Biochemist: The target is a bacterial nucleotidyltransferase: MNGIELQTDGLKMDKDIRWQQRLENYRNALKQLENAVTLAQEKALSELEKQGLIQAFEFTHELAWNVMKDYAHFQGNALVAGSRDATREAFALNLIADGPGWMEMIKSRNQSSHTYNMEIAEDLVEKIMNRYSGLFKAFETVMIEKRDGHRPELF

The starting minibinder is: ESEEEKEEEEIKIMEKLKKNGSKLAAFLFFIYIVYKKRGVDPDEILDEFVEMIKYFPDDDIDEEEARKRAEELLELFESLVDAQ

Predicted starting complex, target first:
């Protein structure tokens, strides 16, 4: 009698790797950001939509670097603590290709958090639409492949 | 009651949430407004909040605690929108 040794995978699901759980939140936040970017390409954003886009950027970036941190910890590098450390390690691990672009996002996020300025806000909206959204999407693609055990497509 | 008056109030609420330092709360308020305008079932809004809260950086929160916090946030957002 060994009919009880068949365990459900529910406990294995509850042991889901931390960086993979945070990836789910990252993907949800990115979906909302991408919806806003798509709208902005079709018509001028209202003030609420601009503020929402900036909020979505800031939140998505925070989730992204925490996914990087959790992945680095999972790989054995427990020294990663902040967003710059996480971004440097993500570049070293080939999770991102555009290290300078990701460092610029850290700068943009810091500027938007410390001082309200219409020119800074307008510049940030433009960068989110034309550059940063693409960086987030590329990172999502890499991390989905790591989750699923596939290698990114080279073509 | 015009759409412009409602948007102005929603901007003020979002600004207050940003100013008080909760990035998650400001993001979730934006989600709340969008989903509410689309007629999304309140239970689906709550479930979305639960998922976002469970895996926010610095928190290691189980389902029950995340749901409690999500309910508190949703109640807060409803009271803020209804208080004008």
């Amino acid at each position: 009698m060994n009919g009880i040794e068949l365990q459900t995978d529910g406990l294995k699901m509850d042991k889901d790797i931390r960086w993979q759980q945070r990836l789910e939140n990252y993907r949800n936040a990115l979906k909302q950001l991408e919806n806003a970017v798509t709208l902005a390409q079709e018509k001028a954003l209202s003030e609420l939509e601009k503020q929402g886009l900036i909020q979505a950027f800031e939140f998505t970036h925070e989730l992204a670097w925490n996914v990087m941190k959790d992945y680095a910890h999972f790989q054995g590098n427990a020294l990663v603590a902040g967003s710059r450390d996480a971004t440097r390690e993500a570049f070293a691990l080939n999770l991102i290709a555009d290290g300078p672009g990701w460092m610029e996002m850290i700068k943009s996020r810091n500027q938007s958090s410390h001082t309200y300025n219409m020119e800074i806000a307008e510049d940030l909206v433009e960068k989110i639409m034309n550059r940063y959204s693409g960086l987030f999407k590329a990172f999502e693609t890499v991390m989905i492949e790591k989750r699923d055990g596939h290698r990114p497509e080279l073509f | 009651e015009s759409e412009e008056e409602k948007e102005e109030e929603e901007i003020k609420i979002m600004e207050k949430l940003k100013k008080n330092g909760s990035k998650l709360a400001a993001f979730l308020f934006f989600i709340y407004i969008v989903y509410k305008k689309r007629g999304v079932d309140p239970d689906e809004i709550l479930d979305e909040f639960v998922e976002m809260i469970k895996y926010f950086p610095d928190d290691d929160i189980d389902e029950e605690e995340a749901r409690k916090r999500a309910e508190e946030l949703l109640e807060l957002f409803e009271s803020l929108v209804d208080a004008q």

Structural biologist: Every structure and binding change here comes from computational prediction, not measurement.

Biochemist: Should the binder mutant with L24→Y and D58→F bind worse than the starting design?

Structural biologist: Yes, it is predicted to be worse. Binder L24, in helix 2, rests on target F59, while loop residue D58 only grazes target R22. The mutant has no reliable pose, so neither aromatic ring can be singled out.

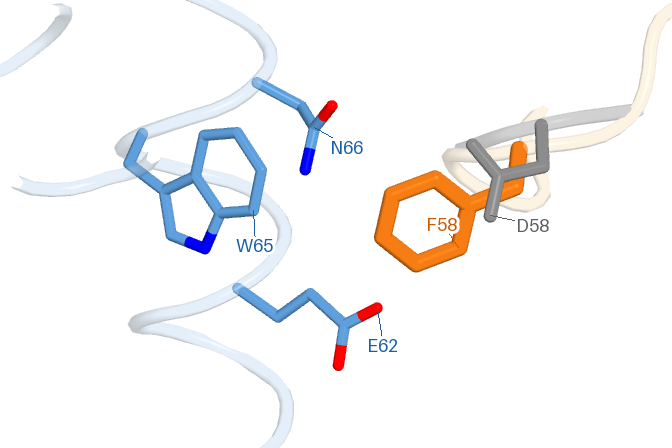
D58→F overlaid on the earlier pose near target E62, W65 and N66, with the old side chain gray, the new orange and target residues blue. Only one of the repeated predictions is pictured each time, with dashes for its possible hydrogen bonds; the text follows the consensus of the predictions, so the two can differ.

Biochemist: Up, down or flat: predicted binding after I31→F and E51→Q?

Structural biologist: Down. Binder I31, in helix 2, lies against target Q32, and E51, in helix 3, skims target N25. The mutant's placement is uncertain. Phenylalanine may be too bulky there, but the lost charge could also matter.

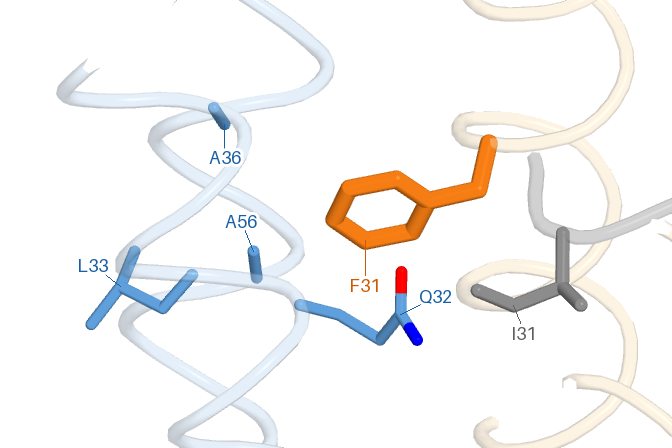
I31→F with target Q32, L33, A36 and A56.

Biochemist: Is M52→Y modelled as stronger, weaker or unchanged?

Structural biologist: Unchanged, or nearly, so the starting design remains the incumbent. Methionine, in helix 3, touches target N25, N28 and F59, with a backbone hydrogen bond to N25. Tyrosine loses N25, keeps the others and hydrogen-bonds to N28's backbone, apparently an even trade.

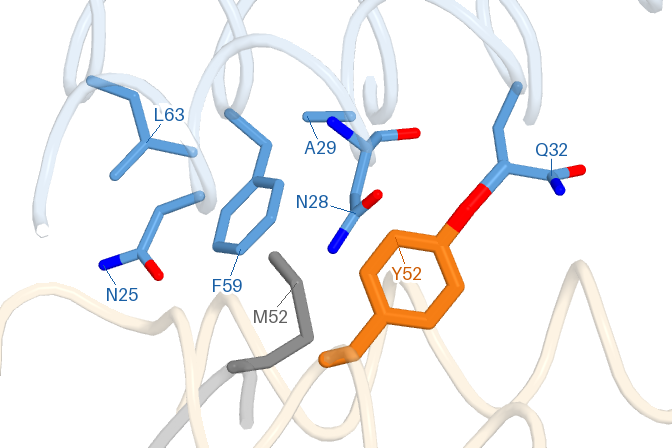
M52→Y with target N25, N28, A29, Q32, F59 and L63.

Biochemist: Is F27→I with F56→L an upgrade over the incumbent?

Structural biologist: No, a predicted downgrade. Binder F27, in helix 2, spans target A29, Q32, A56 and F59, and the binder's loop residue F56 also meets F59. No dependable complex emerges. Smaller aliphatic side chains may cover this surface less well than flat rings.

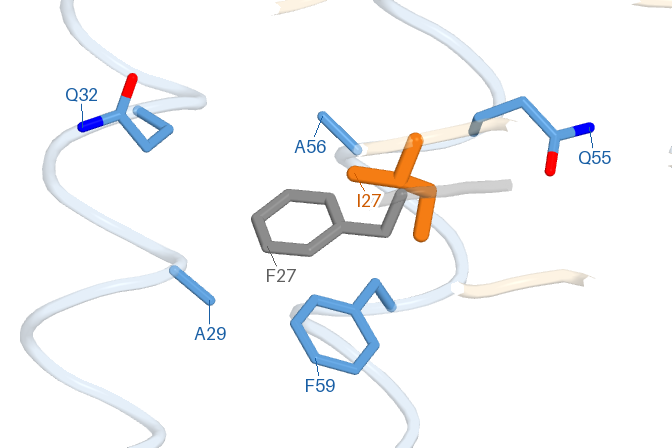
F27→I with target A29, Q32, Q55, A56 and F59.

Biochemist: Which way does computed binding move with L24→V and P57→Q?

Structural biologist: Downward. Binder L24 reaches target F59, and the loop's P57 sits against target L63 and N66. The mutant cannot be placed with confidence. Valine has less reach and glutamine loosens the backbone, so either could contribute.

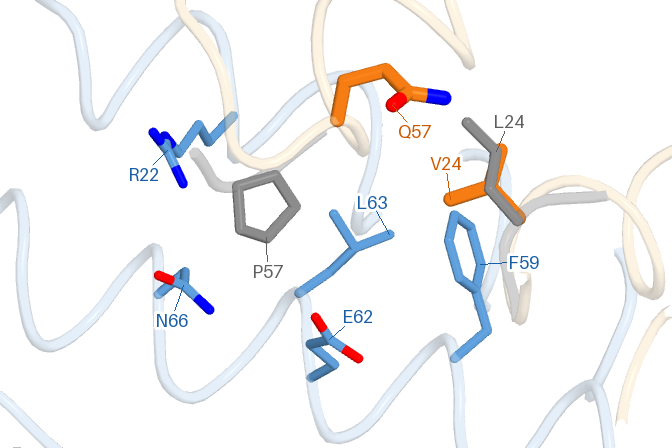
P57→Q and L24→V overlaid on the earlier pose near target R22, F59, E62, L63 and N66.

Biochemist: Is binding impaired by I11→Q?

Structural biologist: Yes, it is predicted to be. Binder I11, in helix 1, nestles against target E47 and L48. Glutamine alone leaves the pose uncertain, suggesting that this patch needs a nonpolar partner.

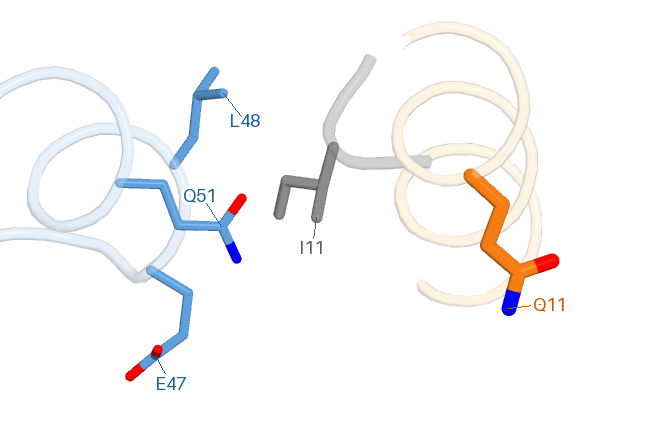
I11→Q overlaid on the earlier pose near target E47, L48 and Q51.

Biochemist: Should E7→K with M14→N bind worse than the incumbent?

Structural biologist: Yes, worse in the prediction. In helix 1, binder E7 hydrogen-bonds to target S46 and touches L48, while M14 lies along target Q51 and Q55. With a charge reversed and a hydrophobic side chain replaced by a short amide, no convincing pose remains.

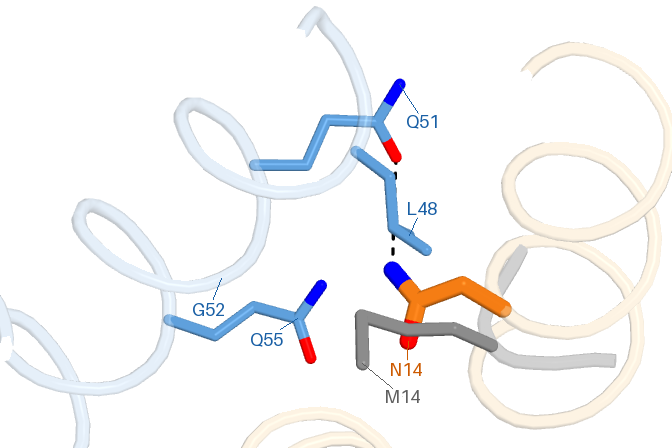
M14→N with target L48, Q51, G52 and Q55.

Biochemist: Up, down or flat for K18→L with K23→R?

Structural biologist: Down, as modelled. Binder K18, in helix 1, touches target Q55. K23, in helix 2, forms a salt bridge with target E62 but sits near the like-charged R109. Arginine keeps that positive charge, though without a trustworthy pose the cause stays open.

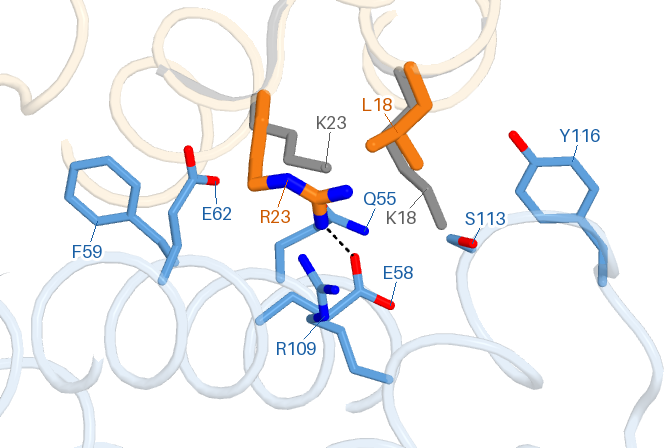
K23→R and K18→L with target Q55, E58, F59, E62, R109, S113 and Y116.

Biochemist: Where does K23→L fall: stronger, weaker or no change?

Structural biologist: Stronger in the prediction, making it the new incumbent. Leucine gives up the salt bridge and settles against target E58, F59 and E62, while binder K18 leaves target Q55. Added nonpolar contact and relief from repulsion by target R109 probably outweigh an ion pair, which must compete with water.

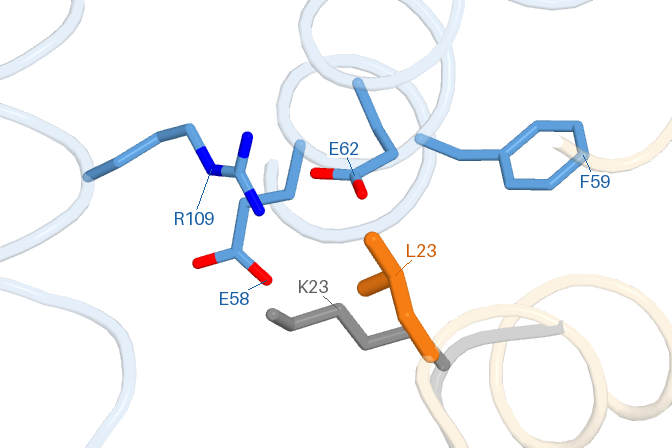
K23→L with target E58, F59, E62 and R109.

Biochemist: Is E7→Y with E10→A an upgrade?

Structural biologist: No, a computed downgrade. Both new helix 1 side chains touch target L48, and binder K18 gains a hydrogen bond to target S112's backbone. But position 7 loses its hydrogen bond to target S46, a plausible cost.

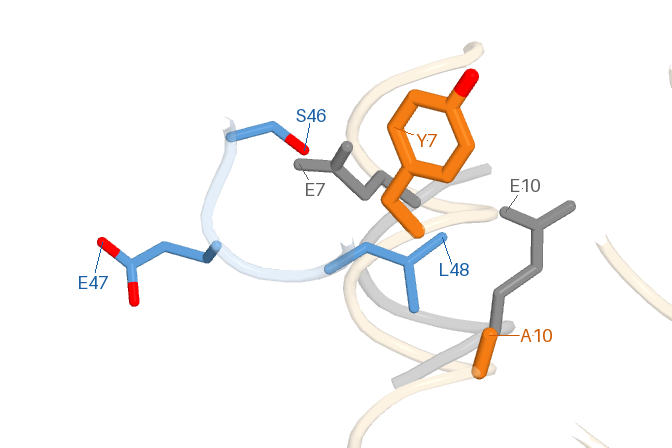
E7→Y and E10→A with target S46, E47 and L48.

Biochemist: Which direction does binding take with the loop swaps F56→Y and D59→P?

Structural biologist: Upward, the model predicts, and both are kept. Binder Y56 stays on target F59 and trades E62 for L63. P59 rests on target R18, which aspartate hardly reached, and may stiffen the loop. Elsewhere, binder F27 and F30 gain target A29 and E49 respectively, while binder M14 loses target Q55 and Y55 loses target N25. The credit can't be divided.

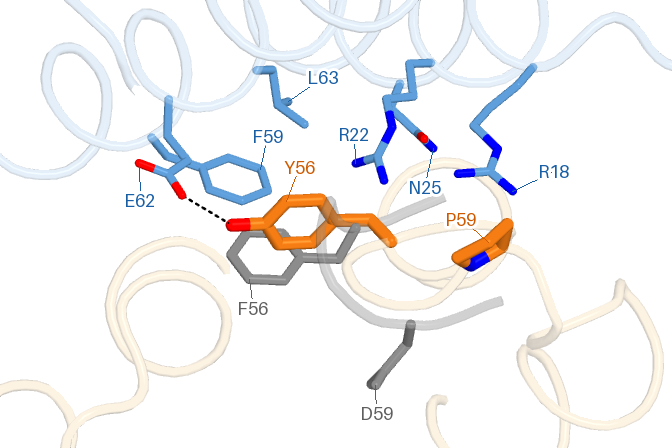
F56→Y and D59→P with target R18, R22, N25, F59, E62 and L63.

Biochemist: Is binding impaired by I11→L with E51→K?

Structural biologist: Not at all; it is predicted to improve, and both join the incumbent. Binder L11 keeps target L48 and Q51 but drops E47, staying nonpolar where glutamine fared poorly. Position 51's backbone hydrogen bond moves from target N25 to N28, and binder M14 picks up target L48 and Q55. The helices may sit better, though neither swap is isolated.

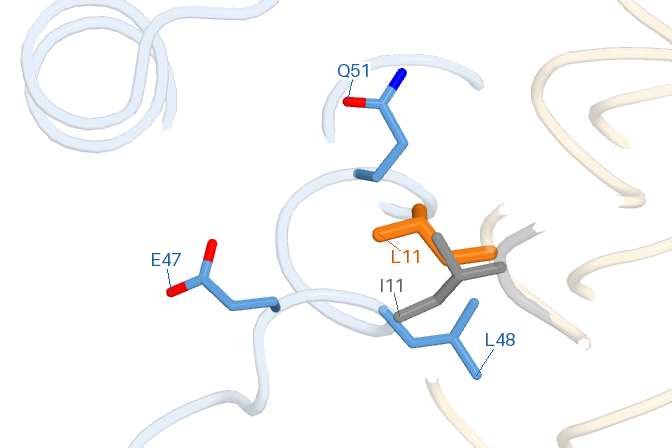
I11→L with target E47, L48 and Q51.

Biochemist: Should M14→Q with L23→W bind worse than the incumbent?

Structural biologist: Yes, it is expected to be far worse. Binder M14 now covers target L48, Q51, G52 and Q55, and L23 fits against target E58 and F59. The mutant has no credible pose. Glutamine's polarity, tryptophan's bulk or both could be responsible.

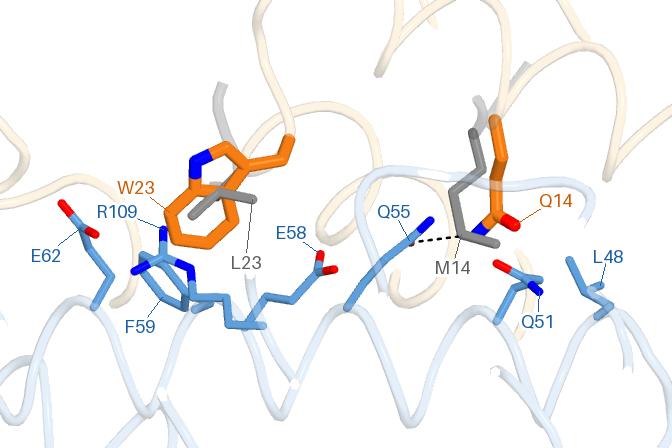
L23→W and M14→Q with target L48, Q51, Q55, E58, F59, E62 and R109.

Biochemist: Up, down or flat after E7→M?

Structural biologist: Predicted down. Methionine keeps the contact with target L48 but loses the hydrogen bond to S46. Lysine and tyrosine here also appear in losing mutants, and this lone swap suggests that glutamate's carboxylate matters.

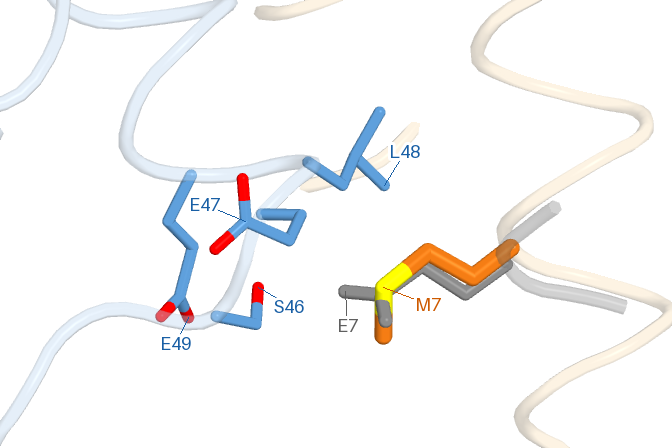
E7→M with target S46, E47, L48 and E49.

Biochemist: Stronger, weaker or no change for M14→R with Y56→R?

Structural biologist: Far weaker, by prediction, with no reliable arrangement of the chains. Binder M14 covers the patch around target L48 and G52, and Y56 leans on target F59 and L63. Arginine is probably costly to strip of water at either site.

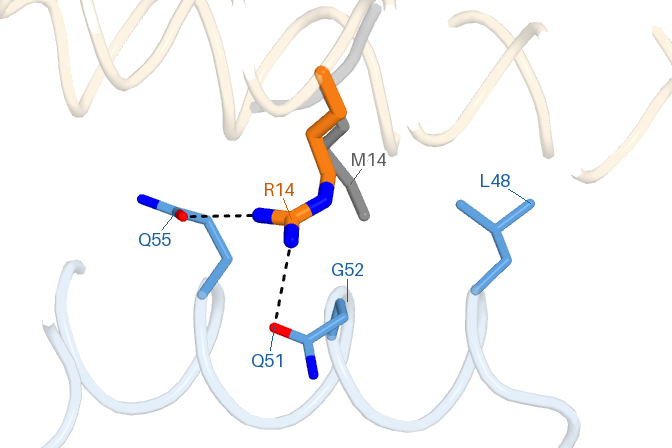
M14→R with target L48, Q51, G52 and Q55.

Biochemist: Is M14→F with M52→Y an upgrade?

Structural biologist: Yes, a predicted upgrade, and both are carried forward. Binder F14 keeps target Q51 and Q55 but releases L48 and G52. Y52 leaves target Q32, adds A29 and F59, and hydrogen-bonds to the backbone of N28, which it still touches. Binder L23 and A26 gain target Q55 and K51 leans on target N28, while F30 loses target E49. M52→Y alone was neutral, which hints at a role for F14, but that was in a different background.

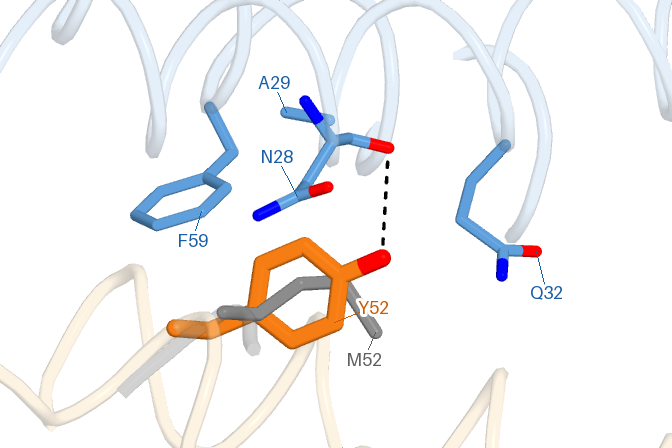
M52→Y with target N28, A29, Q32 and F59.

Biochemist: Which way does binding move with P57→G?

Structural biologist: Sharply downward, as computed. Binder P57 makes a backbone hydrogen bond to target R22, whereas glycine holds no lasting contact. Binder Y55 gains target N25, but K54 loses its backbone hydrogen bond there and K51 slips off target N28. Proline's rigidity probably positions the loop, consistent with the earlier mutant containing P57→Q.

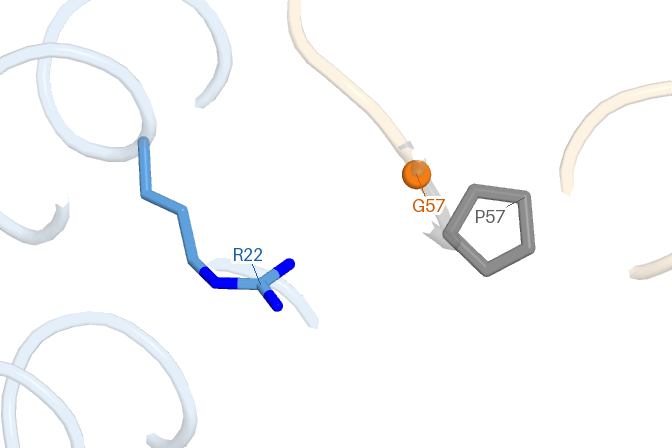
P57→G with target R22.

Biochemist: Which design comes out best?

Structural biologist: The one combining I11→L, M14→F, K23→L, E51→K, M52→Y, F56→Y and D59→P. It is predicted to bind far better than the start, with a confidently modelled interface: ESEEEKEEEELKIFEKLKKNGSLLAAFLFFIYIVYKKRGVDPDEILDEFVKYIKYYPDPDIDEEEARKRAEELLELFESLVDAQ

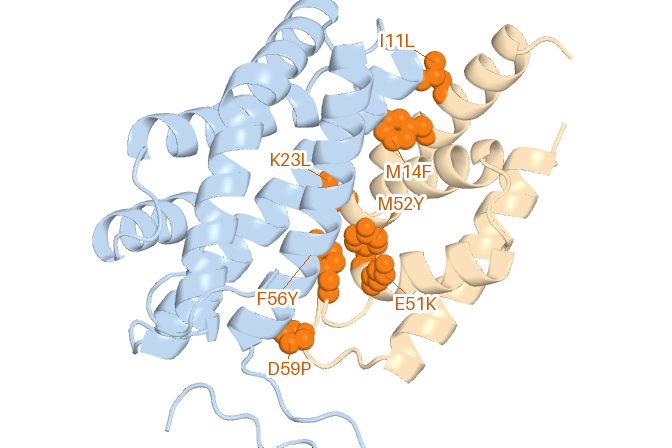
The whole final complex, with the target pale blue, the binder pale orange and side chains that differ from the start as orange spheres.

Biochemist: What does this target want from a binder?

Structural biologist: The predictions favor a hydrophobic cluster around target F59, supplied by binder L23, L24, F27, Y52 and Y56. Along target L48, Q51 and Q55 they favor nonpolar side chains such as binder L11 and F14, with E7 hydrogen-bonding to target S46. The loop seems to benefit from rigidity, with binder P57 at target R22 and P59 at target R18, where D60 adds a salt bridge.

They disfavor glutamine at binder position 11, glycine at 57, losing the glutamate at 7 and, apparently, positive charge at 23. On the weaker evidence of paired swaps, they also disfavor polar or charged residues at 14, replacing the rings at 27 and 56 with non-aromatic side chains, and larger rings at 23, 24 and 31.